Changes to the heavy and light chains of an antibody Fv against Gar1

The target is the H/ACA RNA-protein complex protein Gar1 from Fervidicoccus fontis, possibly one domain of it: MVKVLLKKLGVIEKVATNNLLLVKITDSKNIPNIGNRVLLPDFRGFGKVMDVIGNVNNPYAVIKPFKKEEDLSKYIGQVLLVDERTFTSRKKK
The starting binder is an antibody Fv, heavy and light chain, with residues numbered sequentially along each chain: VH: EVQLVESGPGLVQPSQSLSITCTVSGFSLTDVNVHWVRQSPGKGLEWLGVILADSVGAYNAAFISRLSITKDNSKSQVFFKMNSLQPNDTAVYYCDRDIDEENKTGYWGQGTLVTVSA VL: DVLMTQSPLSLPVSLGDQASISCRSSQTVNENGGEIYIEWYLQKPGQSPKLLIYKNSNRAYGVPDRFSGSGSGTDFTLKISRVEAEDLGVYYCFQGGSGRPTFGGGTKLEIK

Backbone model:
Amino acid sequence: MVKVLLKKLGVIEKVATNNLLLVKITDSKNIPNIGNRVLLPDFRGFGKVMDVIGNVNNPYAVIKPFKKEEDLSKYIGQVLLVDERTFTSRKKK
Amino acid sequence: EVQLVESGPGLVQPSQSLSITCTVSGFSLTDVNVHWVRQSPGKGLEWLGVILADSVGAYNAAFISRLSITKDNSKSQVFFKMNSLQPNDTAVYYCDRDIDEENKTGYWGQGTLVTVSA
Amino acid sequence: DVLMTQSPLSLPVSLGDQASISCRSSQTVNENGGEIYIEWYLQKPGQSPKLLIYKNSNRAYGVPDRFSGSGSGTDFTLKISRVEAEDLGVYYCFQGGSGRPTFGGGTKLEIK
């Protein structure tokens, strides 16, 4: 069977301002690209990567959900997935 | 020498839970994903879910409410647990791994028949 | 979910004939570009599905060169240039390039 090209991005740790969520990146060596789609564990589209912040040892992905909701705190603890092909380092050289 | 072997209960009563163990050899569960697929006369081949190398489960949305896939890397075992079985869950259940592109080979278990009494 | 529709459902042939099996997806299989994650399987009675073709056109180890896969977008084809008795069984297409993995409904290859 074809290799499933999904990988754990991390767990939603905190609600930020402007309908954004902070995801602690599980593997600091696998940084997603800005604009990448993130998925729930049932393959539903959840949102996209707006930014990657923090230091090299504790990076966070800033996620904007596709659906606007008044209370995002219900997503704290939720695992998000990302396409493995999209986490390859997009270096700025 | 890559092998996957499913071990399941054979017969399940309606509304009971199904537990299947996939025992693997010839590779490490930390390196590849393991999928679960079932085959029934009514629905053919259905992909049910996967346990990723990084130990995250991902699921067919129709099953996520009653299916859990976990593993023990040190024992080379993948665990399939599905709750609330009904007669239309009667199928052959397979575990299989990601294709080995280097050797151009796919690996499926032999399957285990699970029958849910009517 | 990506629906994979196979045709024909049954394909009777004579030995030595060419055979062509079609698989159509409900949407483009490879949304992000790159590889086309289409697979073809053969299942013989009492056996697990066996991989024939991966990434649309690559033959698996030990698969004879009379088998070939092709296609793009939503239309994919498995061809058998000269059918042999060992080729009998049910053929399944499969996609792993868009959303969750999904299978076609199968095509039974049988001898007249």
Everything said here about structure and binding, outcomes included, comes from computation and not from measurement.

For the antibody in complex with Gar1, the light Arg100→Trp mutant is a predicted affinity-enhancing change, and it becomes the baseline. Residue 100 sits in CDR-L3, where the original arginine lies against Phe43 of the target. The tryptophan packs on that same phenylalanine, so the partner stays and only the side chain differs. A likely reason is that a large aromatic group suits an aromatic neighbor better than a charged, flexible one does.

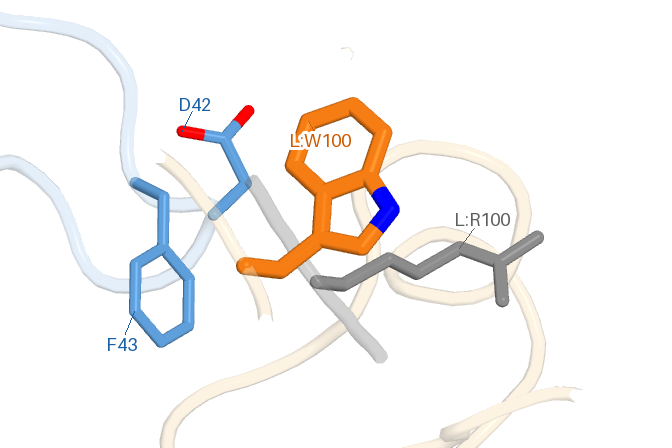
Light Arg100→Trp beside target residues Asp42 and Phe43, with the old side chain in gray, the new one in orange and the target in blue. Each close-up shows one of several predicted models, with close polar atoms joined by dashes; the description keeps to bonds found in a majority of the models.

Relative to the baseline, the heavy Asp54→Asn + Gly57→Tyr mutant is predicted to bind far worse, so the baseline stands. Both positions are in CDR-H2. In the baseline, the side chain of Asp54 hydrogen-bonds to the backbone of target Lys8 and also packs against that lysine, while Gly57 only grazes Pro41. The mutant's modelled pose is too uncertain to read new contacts from. Losing a negative charge beside a lysine is a plausible cause, but the added tyrosine could be equally to blame, and this mutant cannot separate the two.

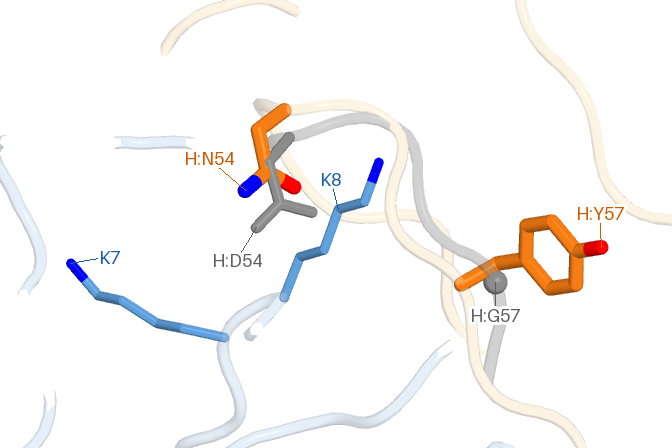
Heavy Asp54→Asn and Gly57→Tyr, with the mutant laid onto the earlier design's pose, near target residues Lys7 and Lys8.

The light Asn32→Pro change seems to do nothing, as far as prediction can tell, and it is not carried forward. Asn32, in CDR-L1, packs on target Leu5. Proline holds no lasting contact with the target, but the neighboring light Glu31 now settles against Thr86. One contact lost and one gained nearby may roughly cancel out.

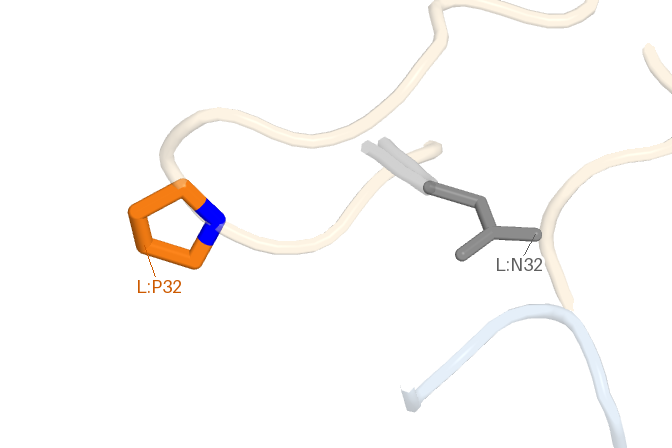
Light Asn32→Pro, with the old binder laid onto the new pose; no target residue is close enough to be drawn.

Here's my read on heavy Tyr59→Leu: probably a loss in affinity, going by the prediction, and the baseline is kept. Tyr59 is in CDR-H2 and shares a backbone-to-backbone hydrogen bond with target Pro41. Leucine keeps that bond, as a change of side chain well might. What disappears is the packing of heavy Ile64, a framework residue, on the same proline. The inference is that the tyrosine's larger aromatic side chain helps hold this edge of the interface together, even though it makes no listed contact of its own.

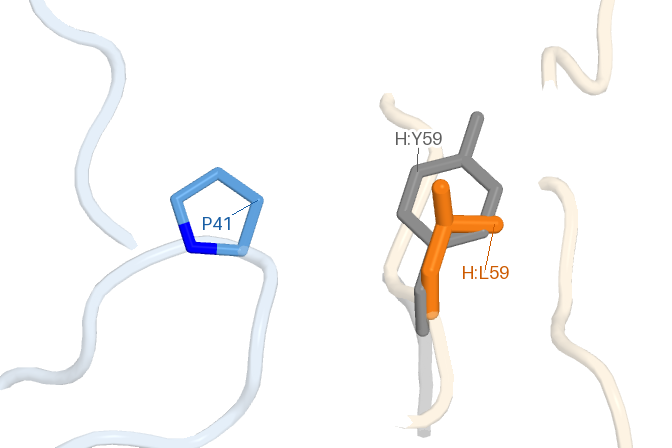
Heavy Tyr59→Leu beside target residue Pro41.

Should heavy Tyr59→Lys + light Tyr37→Leu be made, recognition of Gar1 is predicted to deteriorate, and the baseline again stays. On the heavy side, Lys59 keeps the backbone bond to Pro41, and Ile64 once more loses its packing there. On the light side, in CDR-L1, Tyr37 packs on target Leu5; its leucine replacement still does, and reaches Arg85 as well. The contacts lost are therefore on the heavy side, which fits the idea that position 59 wants its aromatic ring. The paired light change still keeps this from being a clean test.

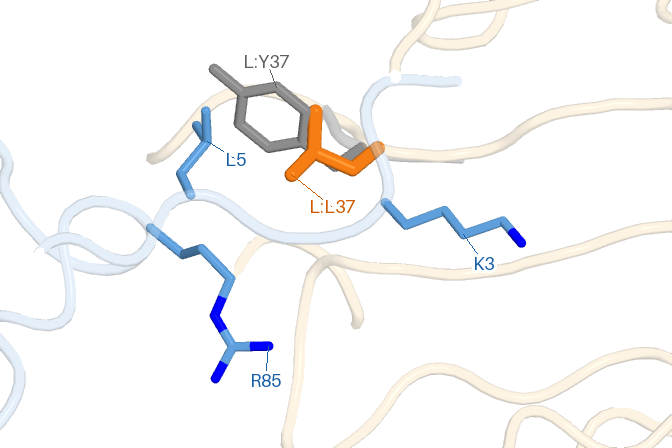
Light Tyr37→Leu near target residues Lys3, Leu5 and Arg85.

If we introduce heavy Ile99→Thr, what we will see, according to the models, is steady binding, so the baseline does not move. Ile99 is in CDR-H3 and packs on target Met1. Threonine trades that for a hydrogen bond from its side chain to the backbone of Met1, and light Asn30 picks up packing on Thr86. A small polar contact seems to stand in adequately for a greasy one here.

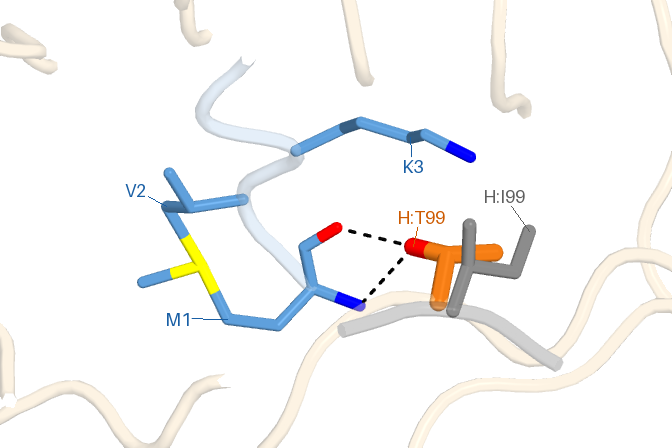
Heavy Ile99→Thr among target residues Met1, Val2 and Lys3.

For the antibody in complex with Gar1, heavy Ile99→Leu is predicted to be an affinity-neutral change, and it is set aside. The isoleucine's packing on Met1 gives way to a backbone-to-backbone hydrogen bond with that same residue. Leucine and isoleucine are close in size and polarity, which probably explains why so little changes.

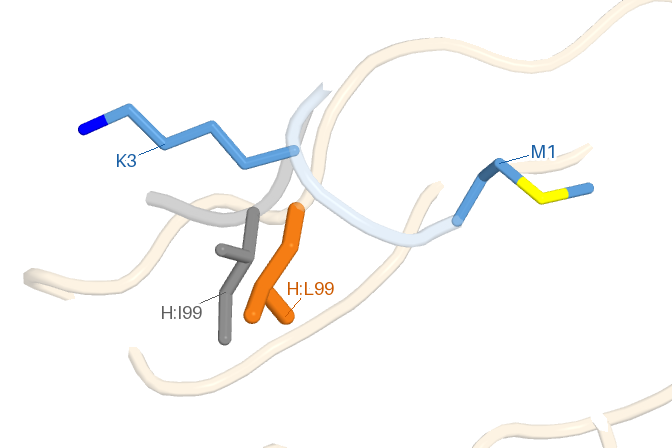
Heavy Ile99→Leu beside target residues Met1 and Lys3.

Relative to the baseline, the light Asn32→Phe + Gly99→Ile mutant is predicted to bind worse, and it is not adopted. Asn32 packs on target Leu5, whereas Phe32 turns to Arg85 and Thr86. In CDR-L3, the backbone of Gly99 hydrogen-bonds to Arg85; with isoleucine that bond is gone and only a glancing touch on Phe43 remains. Large hydrophobic side chains may suit this partly charged edge of the target poorly, though which of the two does the harm is unknown.

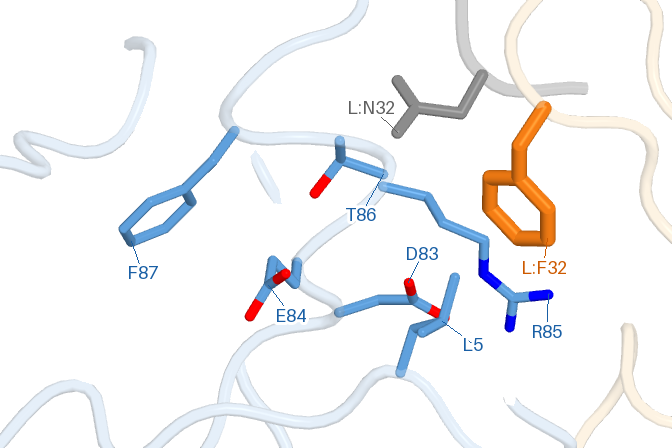
Light Asn32→Phe near target residues Leu5, Asp83, Glu84, Arg85, Thr86 and Phe87.

The light Gly33→Arg + Phe94→Leu + Ser98→Arg change seems to help, by prediction, and all three residues enter the baseline. In CDR-L1, Gly33 brushes Phe87, Ser89 and Lys92 of the target, while Arg33 has no steady contact. In CDR-L3, residue 94 shifts its packing from Val2 to Met1, and residue 98 skims Arg85 before and after. The larger differences are on the heavy chain: Val37 now packs on Met1, the side chain of Asp96 hydrogen-bonds to Met1's backbone, and Arg97 forms a backbone-to-backbone bond with it. Light Tyr41 gives up its own bond to Met1. This fuller grip on Met1 may account for the predicted gain, but no single change can claim it.

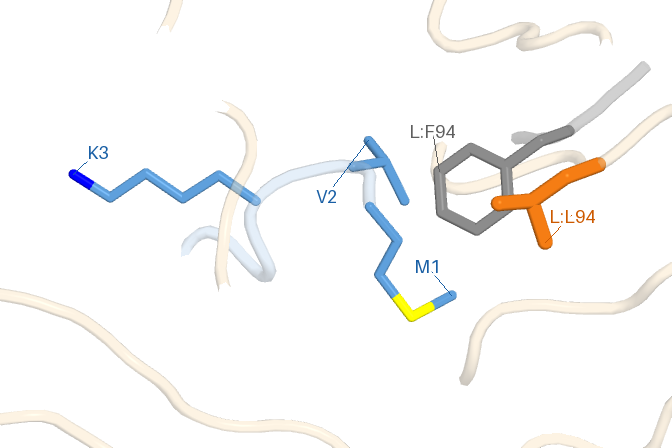
Light Phe94→Leu among target residues Met1, Val2 and Lys3.

Here's my read on heavy Ile99→Phe + light Asn32→Ser + light Leu94→Phe: probably a loss in affinity, as modelled, and the baseline holds. Phe99 keeps the backbone bond to Met1 but not the packing. Ser32 merely skims Arg85, Phe87 and Thr88, much as Asn32 skims Leu5, Glu84 and Arg85. Phe94, a return to the original residue, packs on both Met1 and Val2. With it, the Met1 contacts of heavy Val37, Asp96 and Arg97 vanish, and light Tyr41 regains its bond. Losing those three is the likeliest cause, though the changes are not separated.

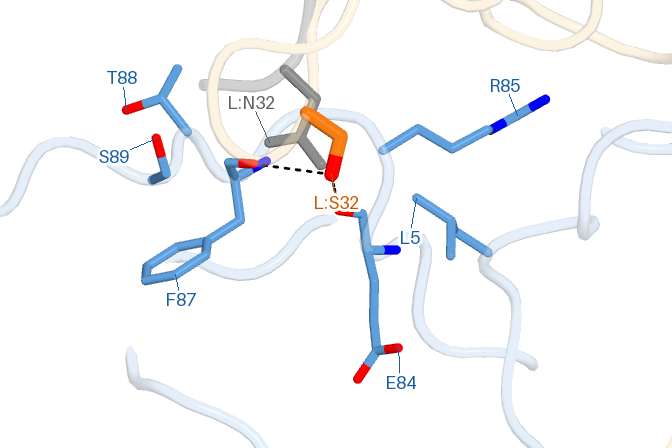
Light Asn32→Ser near target residues Leu5, Glu84, Arg85, Phe87, Thr88 and Ser89.

Should light Leu94→Tyr be made, recognition of Gar1 is expected to deteriorate, so leucine stays. This mutant tests position 94 alone. Tyrosine still packs on Met1, yet the same three heavy-chain contacts with Met1 are lost. An aromatic ring is probably too bulky here for both chains to close around Met1.

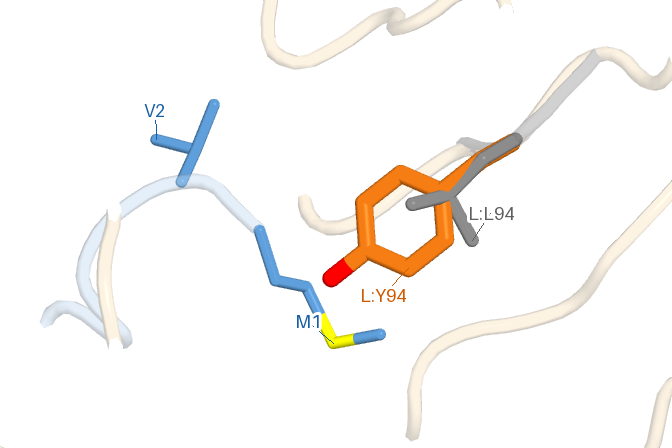
Light Leu94→Tyr beside target residues Met1 and Val2.

If we introduce light Asn30→Lys, what we will see is steady binding, on the computed evidence, and the baseline is unchanged. Asn30, in CDR-L1, has no steady contact with the target, and Lys30 just grazes Thr86. The backbone bond from light Gly99 to Arg85 drops out, apparently at little cost. The position probably lies too far out on the edge to matter much.

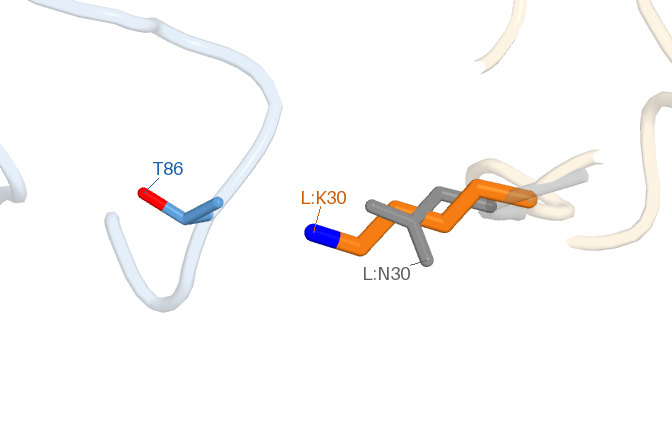
Light Asn30→Lys near target residue Thr86.

For the antibody in complex with Gar1, heavy Asp96→Trp is a predicted affinity-reducing change, and it is not kept. Asp96, in CDR-H3, both packs on Met1 and hydrogen-bonds through its side chain to that residue's backbone. Tryptophan keeps only the packing. Heavy Val37 and light Glu39 also lose their packing on Met1, and light Gly99 its bond to Arg85. Bulk, it seems, does not make up for the lost acidic group.

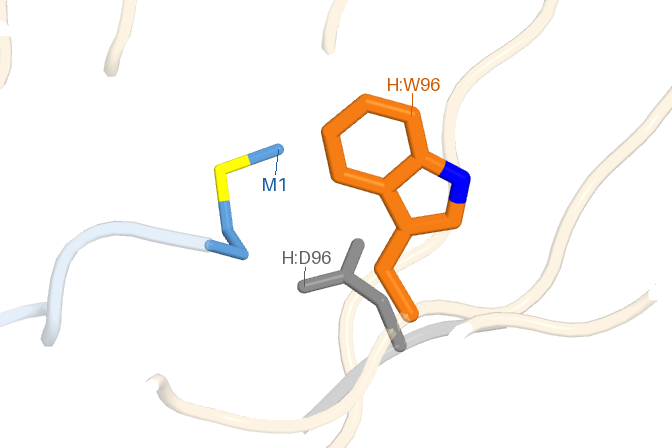
Heavy Asp96→Trp beside target residue Met1.

Relative to the baseline, the heavy Val56→Ala + light Gly97→Ala mutant is predicted to bind better, and both changes are carried forward. Val56, in CDR-H2, packs on target Lys8, Val79 and Leu81; alanine keeps only Lys8. In CDR-L3, residue 97 skims Arg85 either way. Elsewhere, the side chain of light Arg33 gains a hydrogen bond to the backbone of Glu84, while light Tyr37 loses its packing on Leu5. The contacts do not clearly explain the predicted gain, and the two changes are not told apart.

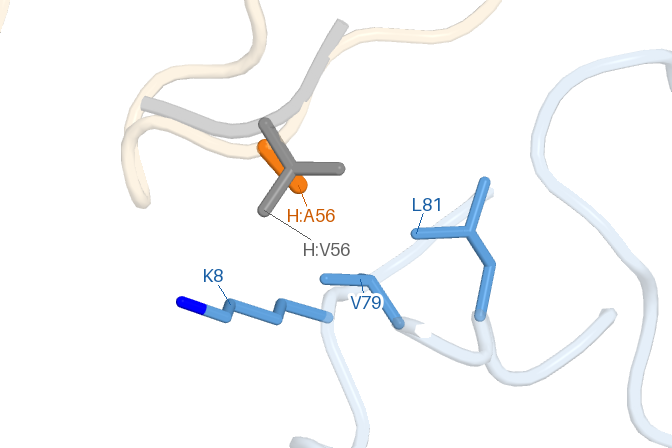
Heavy Val56→Ala near target residues Lys8, Val79 and Leu81.

The heavy Asp98→Phe change seems to hurt badly, by prediction, and aspartate is retained. Asp98, in CDR-H3, packs on target Lys3; phenylalanine finds no steady partner. The damage spreads to Met1, which loses packing from heavy His35 and Trp47 and the hydrogen bond from Asp96. Replacing a negative charge beside a lysine with a hydrophobic ring is the probable reason.

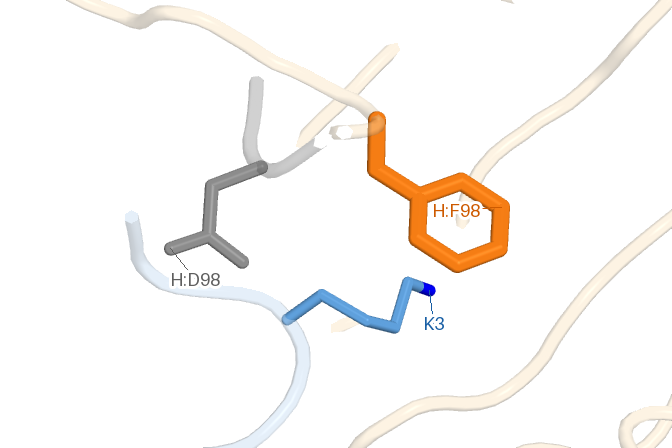
Heavy Asp98→Phe, with the old binder laid onto the new pose, near target residue Lys3.

The best design overall is therefore the one carrying heavy Val56→Ala with light Gly33→Arg, Phe94→Leu, Gly97→Ala, Ser98→Arg and Arg100→Trp, and it is predicted to bind far better than the start: VH: EVQLVESGPGLVQPSQSLSITCTVSGFSLTDVNVHWVRQSPGKGLEWLGVILADSAGAYNAAFISRLSITKDNSKSQVFFKMNSLQPNDTAVYYCDRDIDEENKTGYWGQGTLVTVSA VL: DVLMTQSPLSLPVSLGDQASISCRSSQTVNENRGEIYIEWYLQKPGQSPKLLIYKNSNRAYGVPDRFSGSGSGTDFTLKISRVEAEDLGVYYCLQGARGWPTFGGGTKLEIK

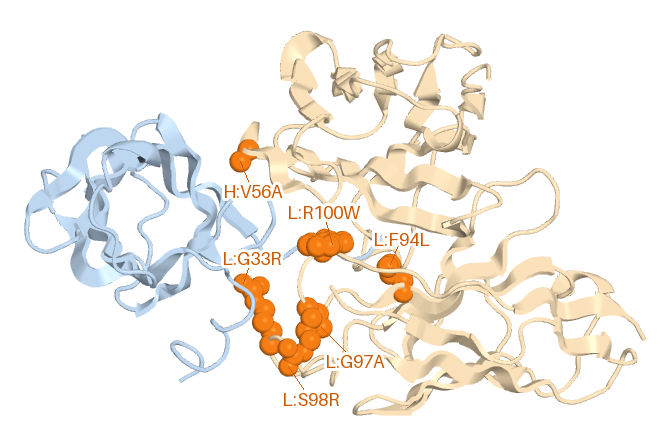
The whole final complex, with the target in pale blue, the binder in pale orange and the side chains that differ from the start as orange spheres.

What the predictions favor on this target is a close grip on Met1 from both chains, flanked by acidic side chains near its lysines. On the heavy chain, keep aspartate at 96, for Met1, and at 98, for Lys3. Aspartate at 54, facing Lys8, also looks worth keeping, though it was changed only alongside Gly57. Keep tyrosine at 59, where both leucine and lysine come with weaker predicted binding, the lysine only in company. Position 99 accepts isoleucine, leucine or threonine, so it offers room for other needs; phenylalanine there remains unresolved. On the light chain, position 94 favors leucine over an aromatic ring, and position 100 favors tryptophan against Phe43. Alanine at heavy 56 and the two arginines at light 33 and 98 come with predicted gains, but only in company, so their individual worth is open. Light 30 and 32 tolerate some change without showing a benefit. Above all, avoid putting large hydrophobic residues where an aspartate meets Met1 or Lys3, and be wary of adding bulk at light 94 even when its direct contact appears to survive.